Target: DUF4868 domain-containing protein from Burkholderiales

Target sequence: MSLFALTSLPGSRIVRLVLTAALQKEIQDLFAEQLEAFEAGIVDTIAFDGRYTPDEGELLAIEGFHEAGALRDAVANPVSVEAYDPGQHGLDSVRALFTGQGERGAERVLIQRFERRRLIASRGLAIFYSGNTFRKMEQAGLTLDTKLLAVLDGGTLRFQSFHFLRQVFDLSEQYNEATNEDVQRFATHAKIAVEDADAFLAGAGALVRKKIALILQSGLLDKYSTRQIAAAAQEFDLPLDVDAQERIVLPGNRTALRRLLHFLDEDYYTSPISRTRYVSNSKRVAD

Starting minibinder: MSEEKMNKLEDAIEVFADEGSPEGEQLAENIEEMGQEEMARKLYDYLGDQLTEDELKLVEEVLNS

Structure prediction before any mutation:
């Protein structure tokens, strides 16, 4: 068993942390305990789509995870991985710690997030209580996290928190955001009117791009008329501005634009019993 | 403070809210009533442990300007 760090350093993304044999065993036992906790009570695993927020007892999964190969290769062949060197690798560059578990060549990869606040005594004055006395901490160190961020099985990464995961990994390939071409396609759609398409593209941030990608993927604008869409919006007291060519005019105000995009993504709905109106992105098709 | 920085702060809050973060939803309800500095301060205070390095850099740039 070897311990590795994922770093923010471009040329040293993965480094090996050399451990004493005693510490190797303690860390192996710790990660095994954390794996048991990670999997405890899990009743469902749901494909990650940038939309669904998991409940207690659920995990999200990314199949074909793009860094899976690098993580598995490190675990399978630890000696091929550059050892941590304080002259080249600052501990403040560490973003995660990981290790392998199981049969060689088929290891599961167990990943902890590493927060900068777990870095001990690299700066400032740190003190600790021992033997009735507070003492100065003289050496830099790490404390390990109490739980796993994610588990990689083959090419499939399982996790609970998208936001913690994106602190460690670049999820741009798995996070469905509209490209510039997609934004332009939306802005020039036959049912959409925008005053300045170039300005709209320039101002399209992460949320706008996420919603555009989901709206285009749904095909809603192709399946329904502007009149049908406007009627549905009126039910929720969301006035649409429709021009003489029966196009939905995108508002210039950011709040109004976001509200419109939420509506076109079908984030507005009415509960079947109480008839309560809700707004939520977190949904999946009922079977 | 550039219009670009304001837009990025708003986008971060709205993404958290869209992903179901209770703190993100609370911030998004008041997004039009906050200036850049208040927005950055609250984003850091309530969601700082969930921010990426780029988002933390943005927050720090706003708060230190």
């Amino acid at each position: 068993m070897s311990l590795f760090a994922l770093t923010s350093l471009p040329g040293s993304r993965i480094v090996r942390l050399v451990l004493t044999a005693a510490l190797q065993k303690e860390i192996q036992d710790l990660f095994a305990e954390q794996l048991e906790a990670f999997e405890a009570g899990i009743v469902d695993t749901i494909a990650f789509d940038g939309r669904y927020t998991p409940d207690e007892g659920e995990l999200l999964a990314i199949e074909g995870f793009h860094e899976a190969g690098a993580l598995r290769d490190a675990v399978a062949n630890p000696v091929s991985v550059e050892a941590y060197d304080p002259g080249q690798h600052g501990l403040d560059s560490v973003r995660a710690l990981f290790t392998g578990q199981g049969e060689r060549g088929a290891e599961r990869v167990l990943i902890q997030r590493f927060e900068r606040r777990r870095l001990i005594a690299s700066r400032g004055l740190a003190i600790f209580y021992s033997g009735n006395t507070f003492r100065k901490m003289e050496q830099a160190g790490l404390t390990l996290d109490t739980k796993l961020l994610a588990v990689l099985d083959g090419g499939t990464l399982r996790f609970q928190s998208f936001h913690f995961l994106r602190q460690v990994f670049d999820l741009s390939e798995q996070y469905n955001e509209a490209t510039n071409e997609d934004v332009q396609r939306f802005a020039t759609h036959a049912k959409i009117a925008v005053e300045d398409a170039d300005a709209f593209l320039a101002g399209a941030g992460a949320l706008v791009r996420k919603k555009i990608a989901l709206i285009l993927q749904s095909g809603l604008l192709d399946k329904y008329s502007t009149r049908q869409i406007a009627a549905a919006a009126q039910e929720f007291d969301l006035p649409l501005d429709v021009d003489a060519q029966e196009r939905i005019v995108l508002p210039g105000n950011r709040t109004a634009l976001r509200r419109l995009l939420h509506f076109l993504d079908e984030d507005y709905y009415t509960s079947p019993i109480s008839r309560t109106r809700y707004v939520s992105n977190s949904k999946r098709v009922a079977d | 403070m550039s219009e670009e920085k304001m837009n990025k702060l708003e986008d971060a809050i709205e993404v958290f809210a869209d992903e179901g973060s209770p703190e993100g939803e609370q911030l998004a309800e008041n997004i039009e009533e906050m200036g850049q500095e208040e927005m950055a301060r609250k984003l850091y205070d309530y969601l700082g442990d969930q921010l990426t390095e780029d988002e933390l850099k943005l927050v720090e740039e706003v708060l230190n300007s």

All structures and outcomes described here are computational predictions, and none has been confirmed by experiment.

## Trial 1: E32G

Glu32 lies in the binder's second helix and has no assignable contacts, because the starting design cannot be placed reliably on the target. The E32G variant is predicted to underperform the starting design, which remains the current lead. Its placement is equally uncertain, although glycine may weaken the helix.

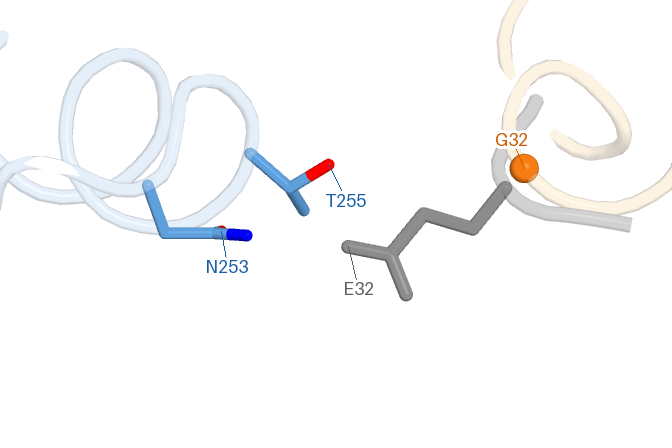
E32G near target Asn253 and Thr255, with the old side chain in gray, the new one in orange and target residues in blue. Here and below, any dashes link polar atoms that lie close in one sampled model; the text counts only contacts that most of the models share.

## Trial 2: I31L/Q36L

Leucines replace binder Ile31 in helix 2 and Gln36 in helix 3, neither of which has a defined partner. Under I31L/Q36L, predicted affinity goes down. No dependable binding mode emerges, so contacts cannot explain the decline.

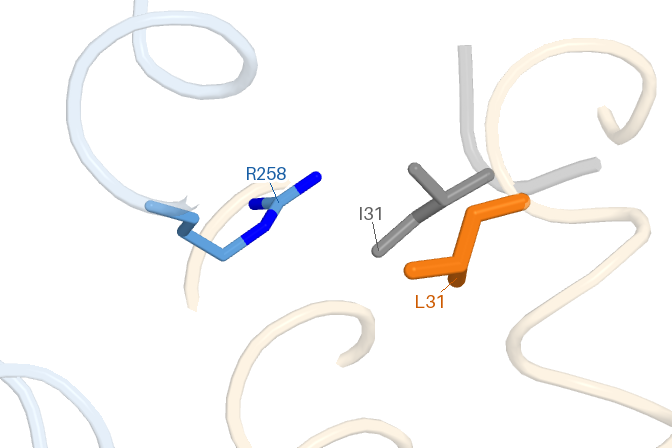
I31L shown with target Arg258.

## Trial 3: D18H

This mutation exchanges the binder's Asp18, a helix 1 acid with no established contacts, for histidine. The net result is poorer predicted binding. The complex is still unresolved, and any role for the lost negative charge is conjecture.

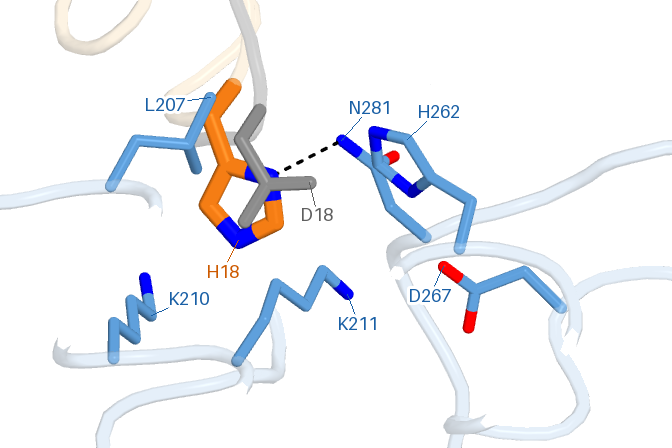
D18H among target Leu207, Lys210, Lys211, His262, Asp267 and Asn281.

## Trial 4: E55L

Binder Glu55, in helix 4 and also without a known partner, becomes a hydrophobic leucine. Against the target, the E55L variant is expected to perform worse than the current lead. The model again settles on no orientation, leaving the cause open.

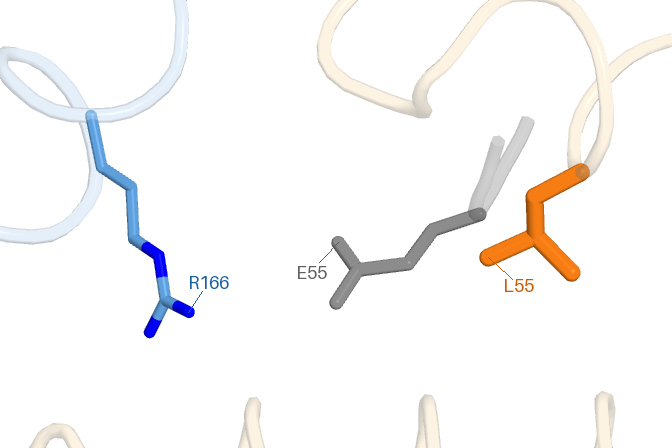
E55L beside target Arg166.

## Trial 5: E10A/E14F

Two glutamates a turn apart on binder helix 1, both without defined contacts, become alanine and phenylalanine. The variant is predicted to outperform the current lead, and both mutations are carried forward.

The binder now adopts a well-defined position, with Ala10 against target Arg254 and Phe14 against target Leu207, Arg254 and Arg258. An aromatic ring plausibly suits the leucine and the long aliphatic stems of the arginines, but the trial does not separate the two mutations.

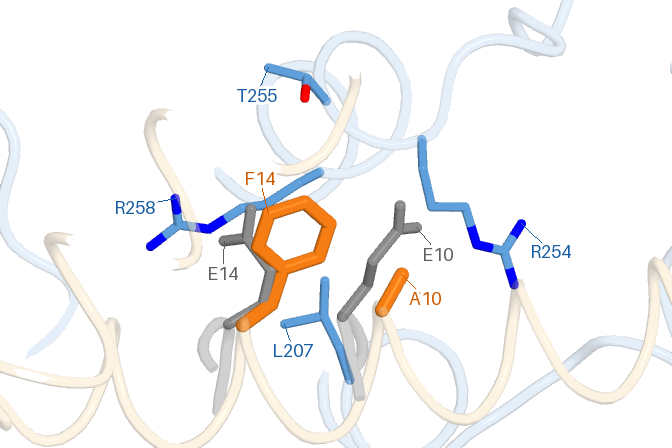
E10A/E14F facing target Leu207, Arg254, Thr255 and Arg258.

## Trial 6: A17I/Q50N

The binder's Ala17, in helix 1, grazes target Arg258, while its loop residue Gln50 forms a backbone hydrogen bond with target Gln167. With A17I/Q50N, computed affinity falls sharply. The binder loses its defined placement. Bulky isoleucine may crowd the interface, or the shorter asparagine may unsettle the loop, and either could be responsible.

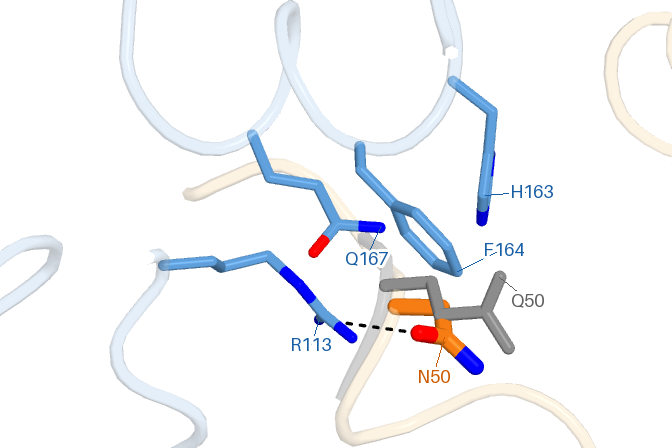
Q50N near target Arg113, His163, Phe164 and Gln167.

## Trial 7: E19M

Binder Glu19, in the loop after helix 1, rests against target His163 and hydrogen bonds to it. For E19M, the outcome is improved predicted binding, and the variant becomes the current lead.

Met19 contacts target Phe48, Gly50, Phe162, His163 and Tyr175, with a backbone hydrogen bond to His163. Its flexible, nonpolar chain probably suits this aromatic pocket better than a carboxylate does. Along helix 1, Val15 and Asp18 gain target Tyr175 as a partner and Asn7 hydrogen bonds to target Arg254, while some contacts with target Ala202, Gly203 and Gly205 lapse.

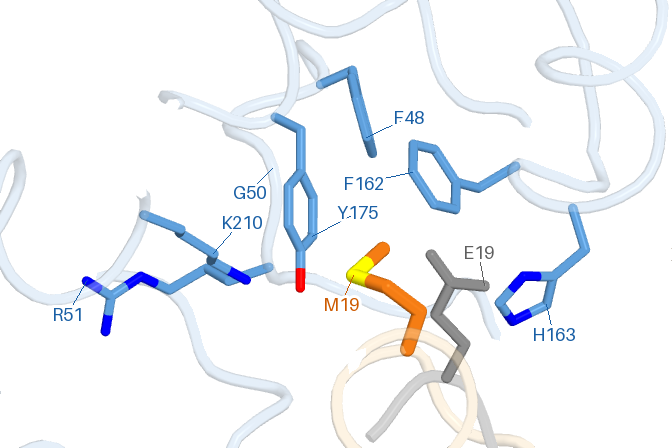
E19M among target Phe48, Gly50, Arg51, Phe162, His163, Tyr175 and Lys210.

## Trial 8: E55R

In the current lead, binder Glu55 forms a salt bridge with target Arg166, and this mutation reverses its charge. The E55R variant is predicted to perform far worse than the lead. It can no longer be positioned with confidence, probably because repulsion between arginines replaces a favorable ion pair.

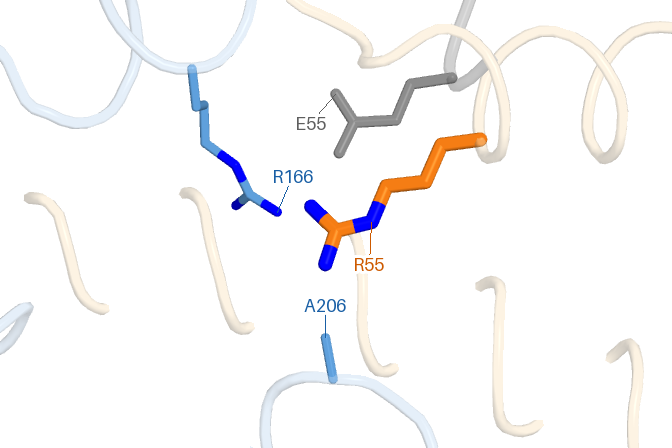
E55R with target Arg166 and Ala206.

## Trial 9: M19Q

Binder Met19, which occupies the target's aromatic pocket and bonds to His163 through the backbone, becomes glutamine. The variant is expected to underperform the current lead by a wide margin. No reliable complex is obtained. Glutamine has a similar reach, so its polar amide is the likely mismatch.

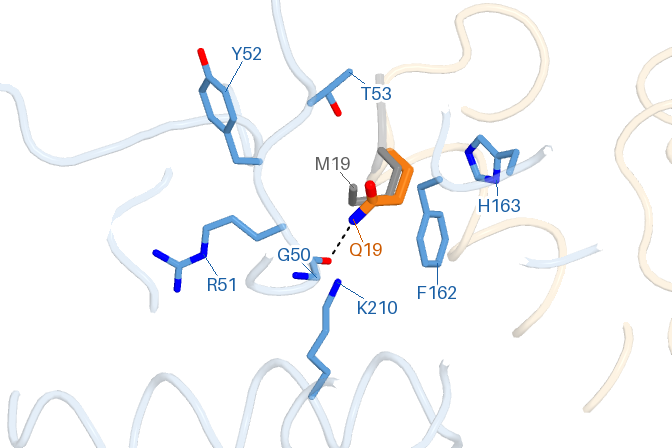
M19Q near target Gly50, Arg51, Tyr52, Thr53, Phe162, His163 and Lys210.

## Trial 10: G20L/E53Y

The binder's loop residue Gly20 brushes target Thr53, and its Glu53, in helix 4, forms a salt bridge with target Arg95. Under G20L/E53Y, predicted affinity drops steeply.

Leu20 makes only glancing contact with target Thr53 and Asn281, and Tyr53 lies against Arg95 without pairing with its charge. Binder Asp18 loses its salt bridge to target Lys211, and Met19 loses its contact with target Gly50 and its hydrogen bond to His163. A distorted loop, the missing acid or both could be the cause.

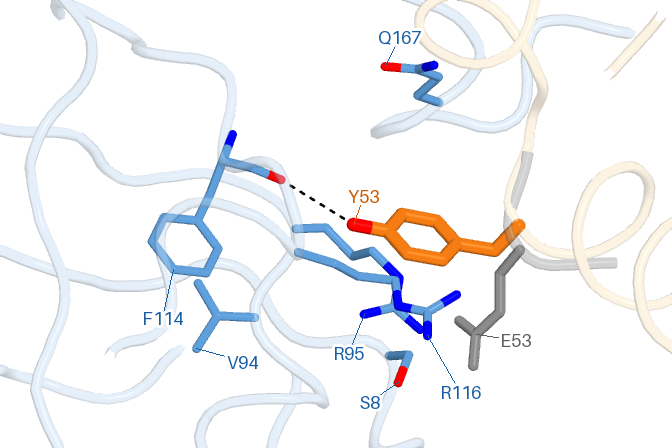
E53Y near target Ser8, Val94, Arg95, Phe114, Arg116 and Gln167.

## Trial 11: N7Q

Asn7, on binder helix 1, hydrogen bonds to target Arg254, and glutamine lengthens it by one methylene. The result for N7Q is much poorer predicted binding.

Gln7 bonds instead to the backbone of target Gly203. Binder Asp18 gains interactions with target Arg258 and His262, but both it and Val15 lose target Tyr175, and Asp11 loses its packing against target Gly205. The longer amide seems to shift the helix to a less favorable position.

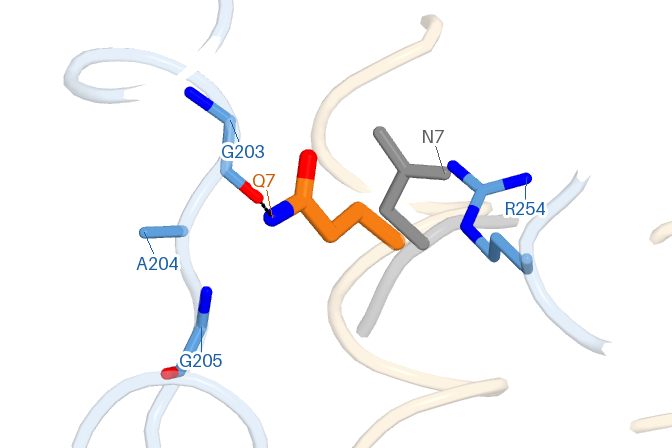
N7Q beside target Gly203, Ala204, Gly205 and Arg254.

## Trial 12: L51E

Binder Leu51, a loop residue with a backbone hydrogen bond to target Gln167, becomes glutamate. The L51E variant is predicted to fare far worse than the current lead. Its docking becomes uncertain, which a backbone contact alone does not explain. The leucine side chain may help hold the loop in shape.

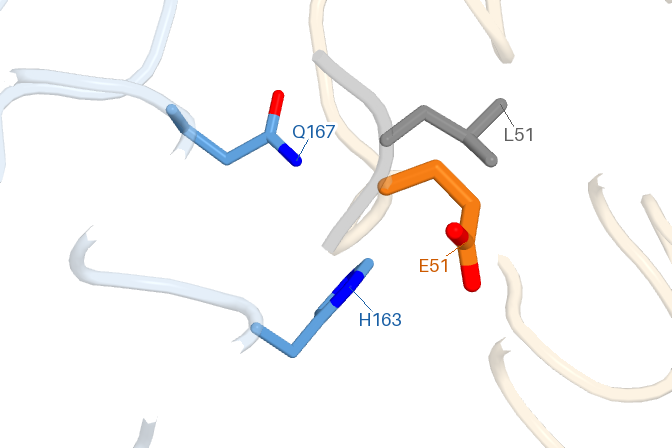
L51E near target His163 and Gln167.

## Trial 13: E55D

This mutation shortens binder Glu55, the partner of target Arg166, while keeping its charge. In the prediction, the variant greatly underperforms the current lead.

Asp55 retains the salt bridge, but helix 1 rearranges. Binder Glu4, Asn7 and Ala10 gain contacts with target Ala202, Gly203 and Arg254, respectively, while Val15 and Asp18 lose target Tyr175 and Asp18 also leaves target Leu207. Reaching Arg166 with a shorter acid may pull the binder out of alignment.

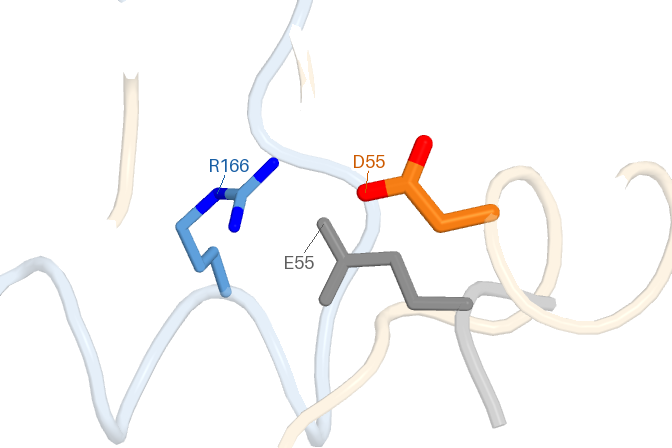
E55D beside target Arg166.

## Trial 14: E53D

Binder Glu53, salt-bridged to target Arg95, is likewise shortened to aspartate. With E53D, computed affinity goes up, and the mutation joins the current lead. Asp53 keeps the salt bridge and also nestles against Arg95, suggesting that the shorter acid fits this site more closely.

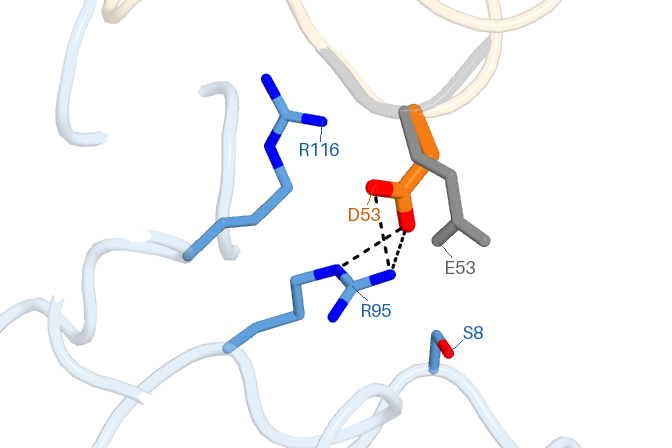
E53D with target Ser8, Arg95 and Arg116.

## Trial 15: D53L/L56F

On binder helix 4, Asp53 pairs with target Arg95 and Leu56 leans on target Arg116. Replacing them with leucine and phenylalanine gives much poorer predicted binding. The binder no longer has a dependable placement. Loss of the salt bridge is a plausible cause, though crowding by Phe56 cannot be excluded.

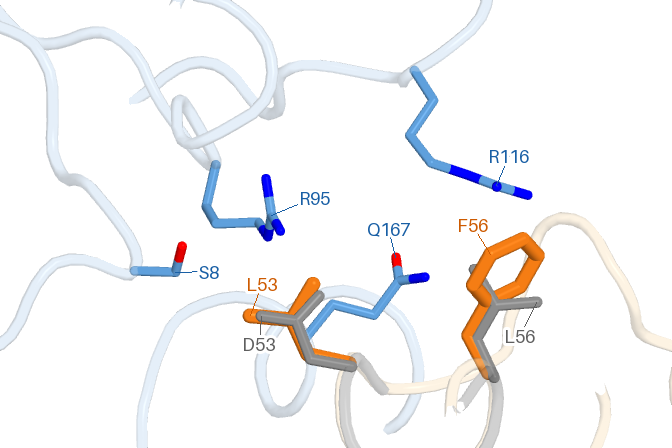
D53L/L56F laid onto the earlier design's pose, near target Ser8, Arg95, Arg116 and Gln167.

## Trial 16: M19I

Binder Met19, seated among target Phe48, Gly50, Phe162, His163 and Tyr175, becomes the β-branched isoleucine. The M19I variant is expected to perform far worse than the current lead.

Ile19 touches only His163, and the backbone hydrogen bond disappears. Binder Glu4, Met6 and Asn7 gain contacts, but Val15 and Asp18 lose target Tyr175, and Asp11 loses its packing against target Ala206. Hydrophobicity alone appears insufficient, and the pocket probably also requires methionine's reach and flexibility.

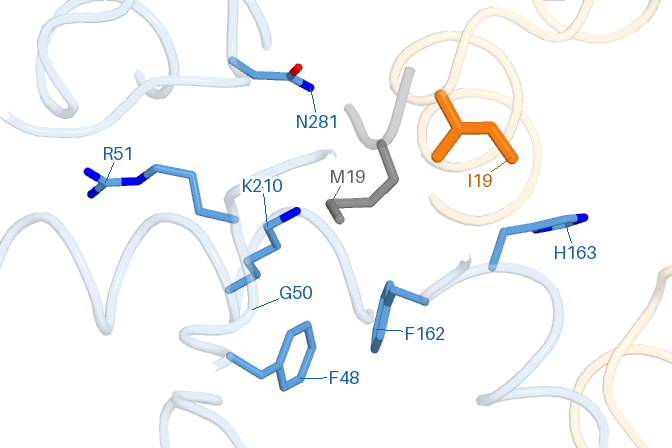
M19I among target Phe48, Gly50, Arg51, Phe162, His163, Lys210 and Asn281.

## Final design

The best design carries E10A/E14F/E19M/E53D. It has a confidently modelled interface and is predicted to bind far better than the starting design.

Final sequence: MSEEKMNKLADAIFVFADMGSPEGEQLAENIEEMGQEEMARKLYDYLGDQLTDDELKLVEEVLNS

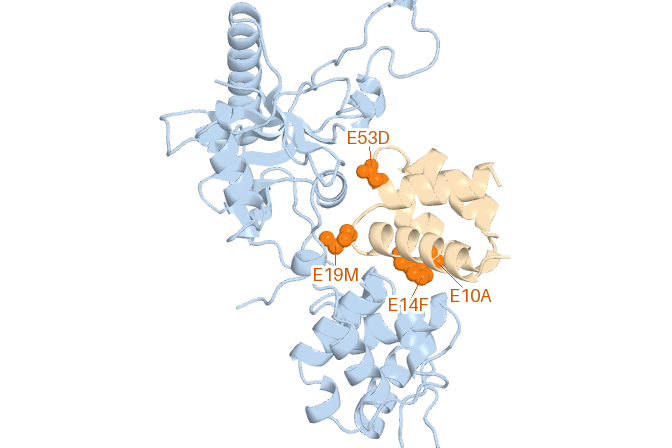
The final complex, with the target in pale blue, the binder in pale orange and side chains that differ from the start as orange spheres.

## What the predictions favor

The predictions favor a long, unbranched, nonpolar side chain at binder position 19, in the target pocket formed by Phe48, Phe162, His163 and Tyr175. They also favor Phe14, tested only together with Ala10, against target Leu207, Arg254 and Arg258.

Around these anchors, binder acids meet the target's basic residues: Asp18 pairs with Lys210 and Lys211, Asp53 with Arg95, and Glu55 with Arg166. Length matters as well as charge, with aspartate preferred at 53, glutamate at 55, and the short amide of asparagine at 7. Binder Asp11 hydrogen bonds to the target backbone at Ala206 and Leu207, Glu32 to target Asn253 and Thr255, and the backbone of binder residues 49 and 51 to target Gln167.

The predictions disfavor polar or β-branched residues at binder position 19, a charge at 51, and removal of the acids at 18, 32 and 55. Nonacidic residues at 53 and added bulk at 17, 20 or 56 also fare poorly, although these were tested only in double mutants. Several weaker variants gain contacts elsewhere while Val15 and Asp18 lose target Tyr175, so that part of the interface appears worth preserving.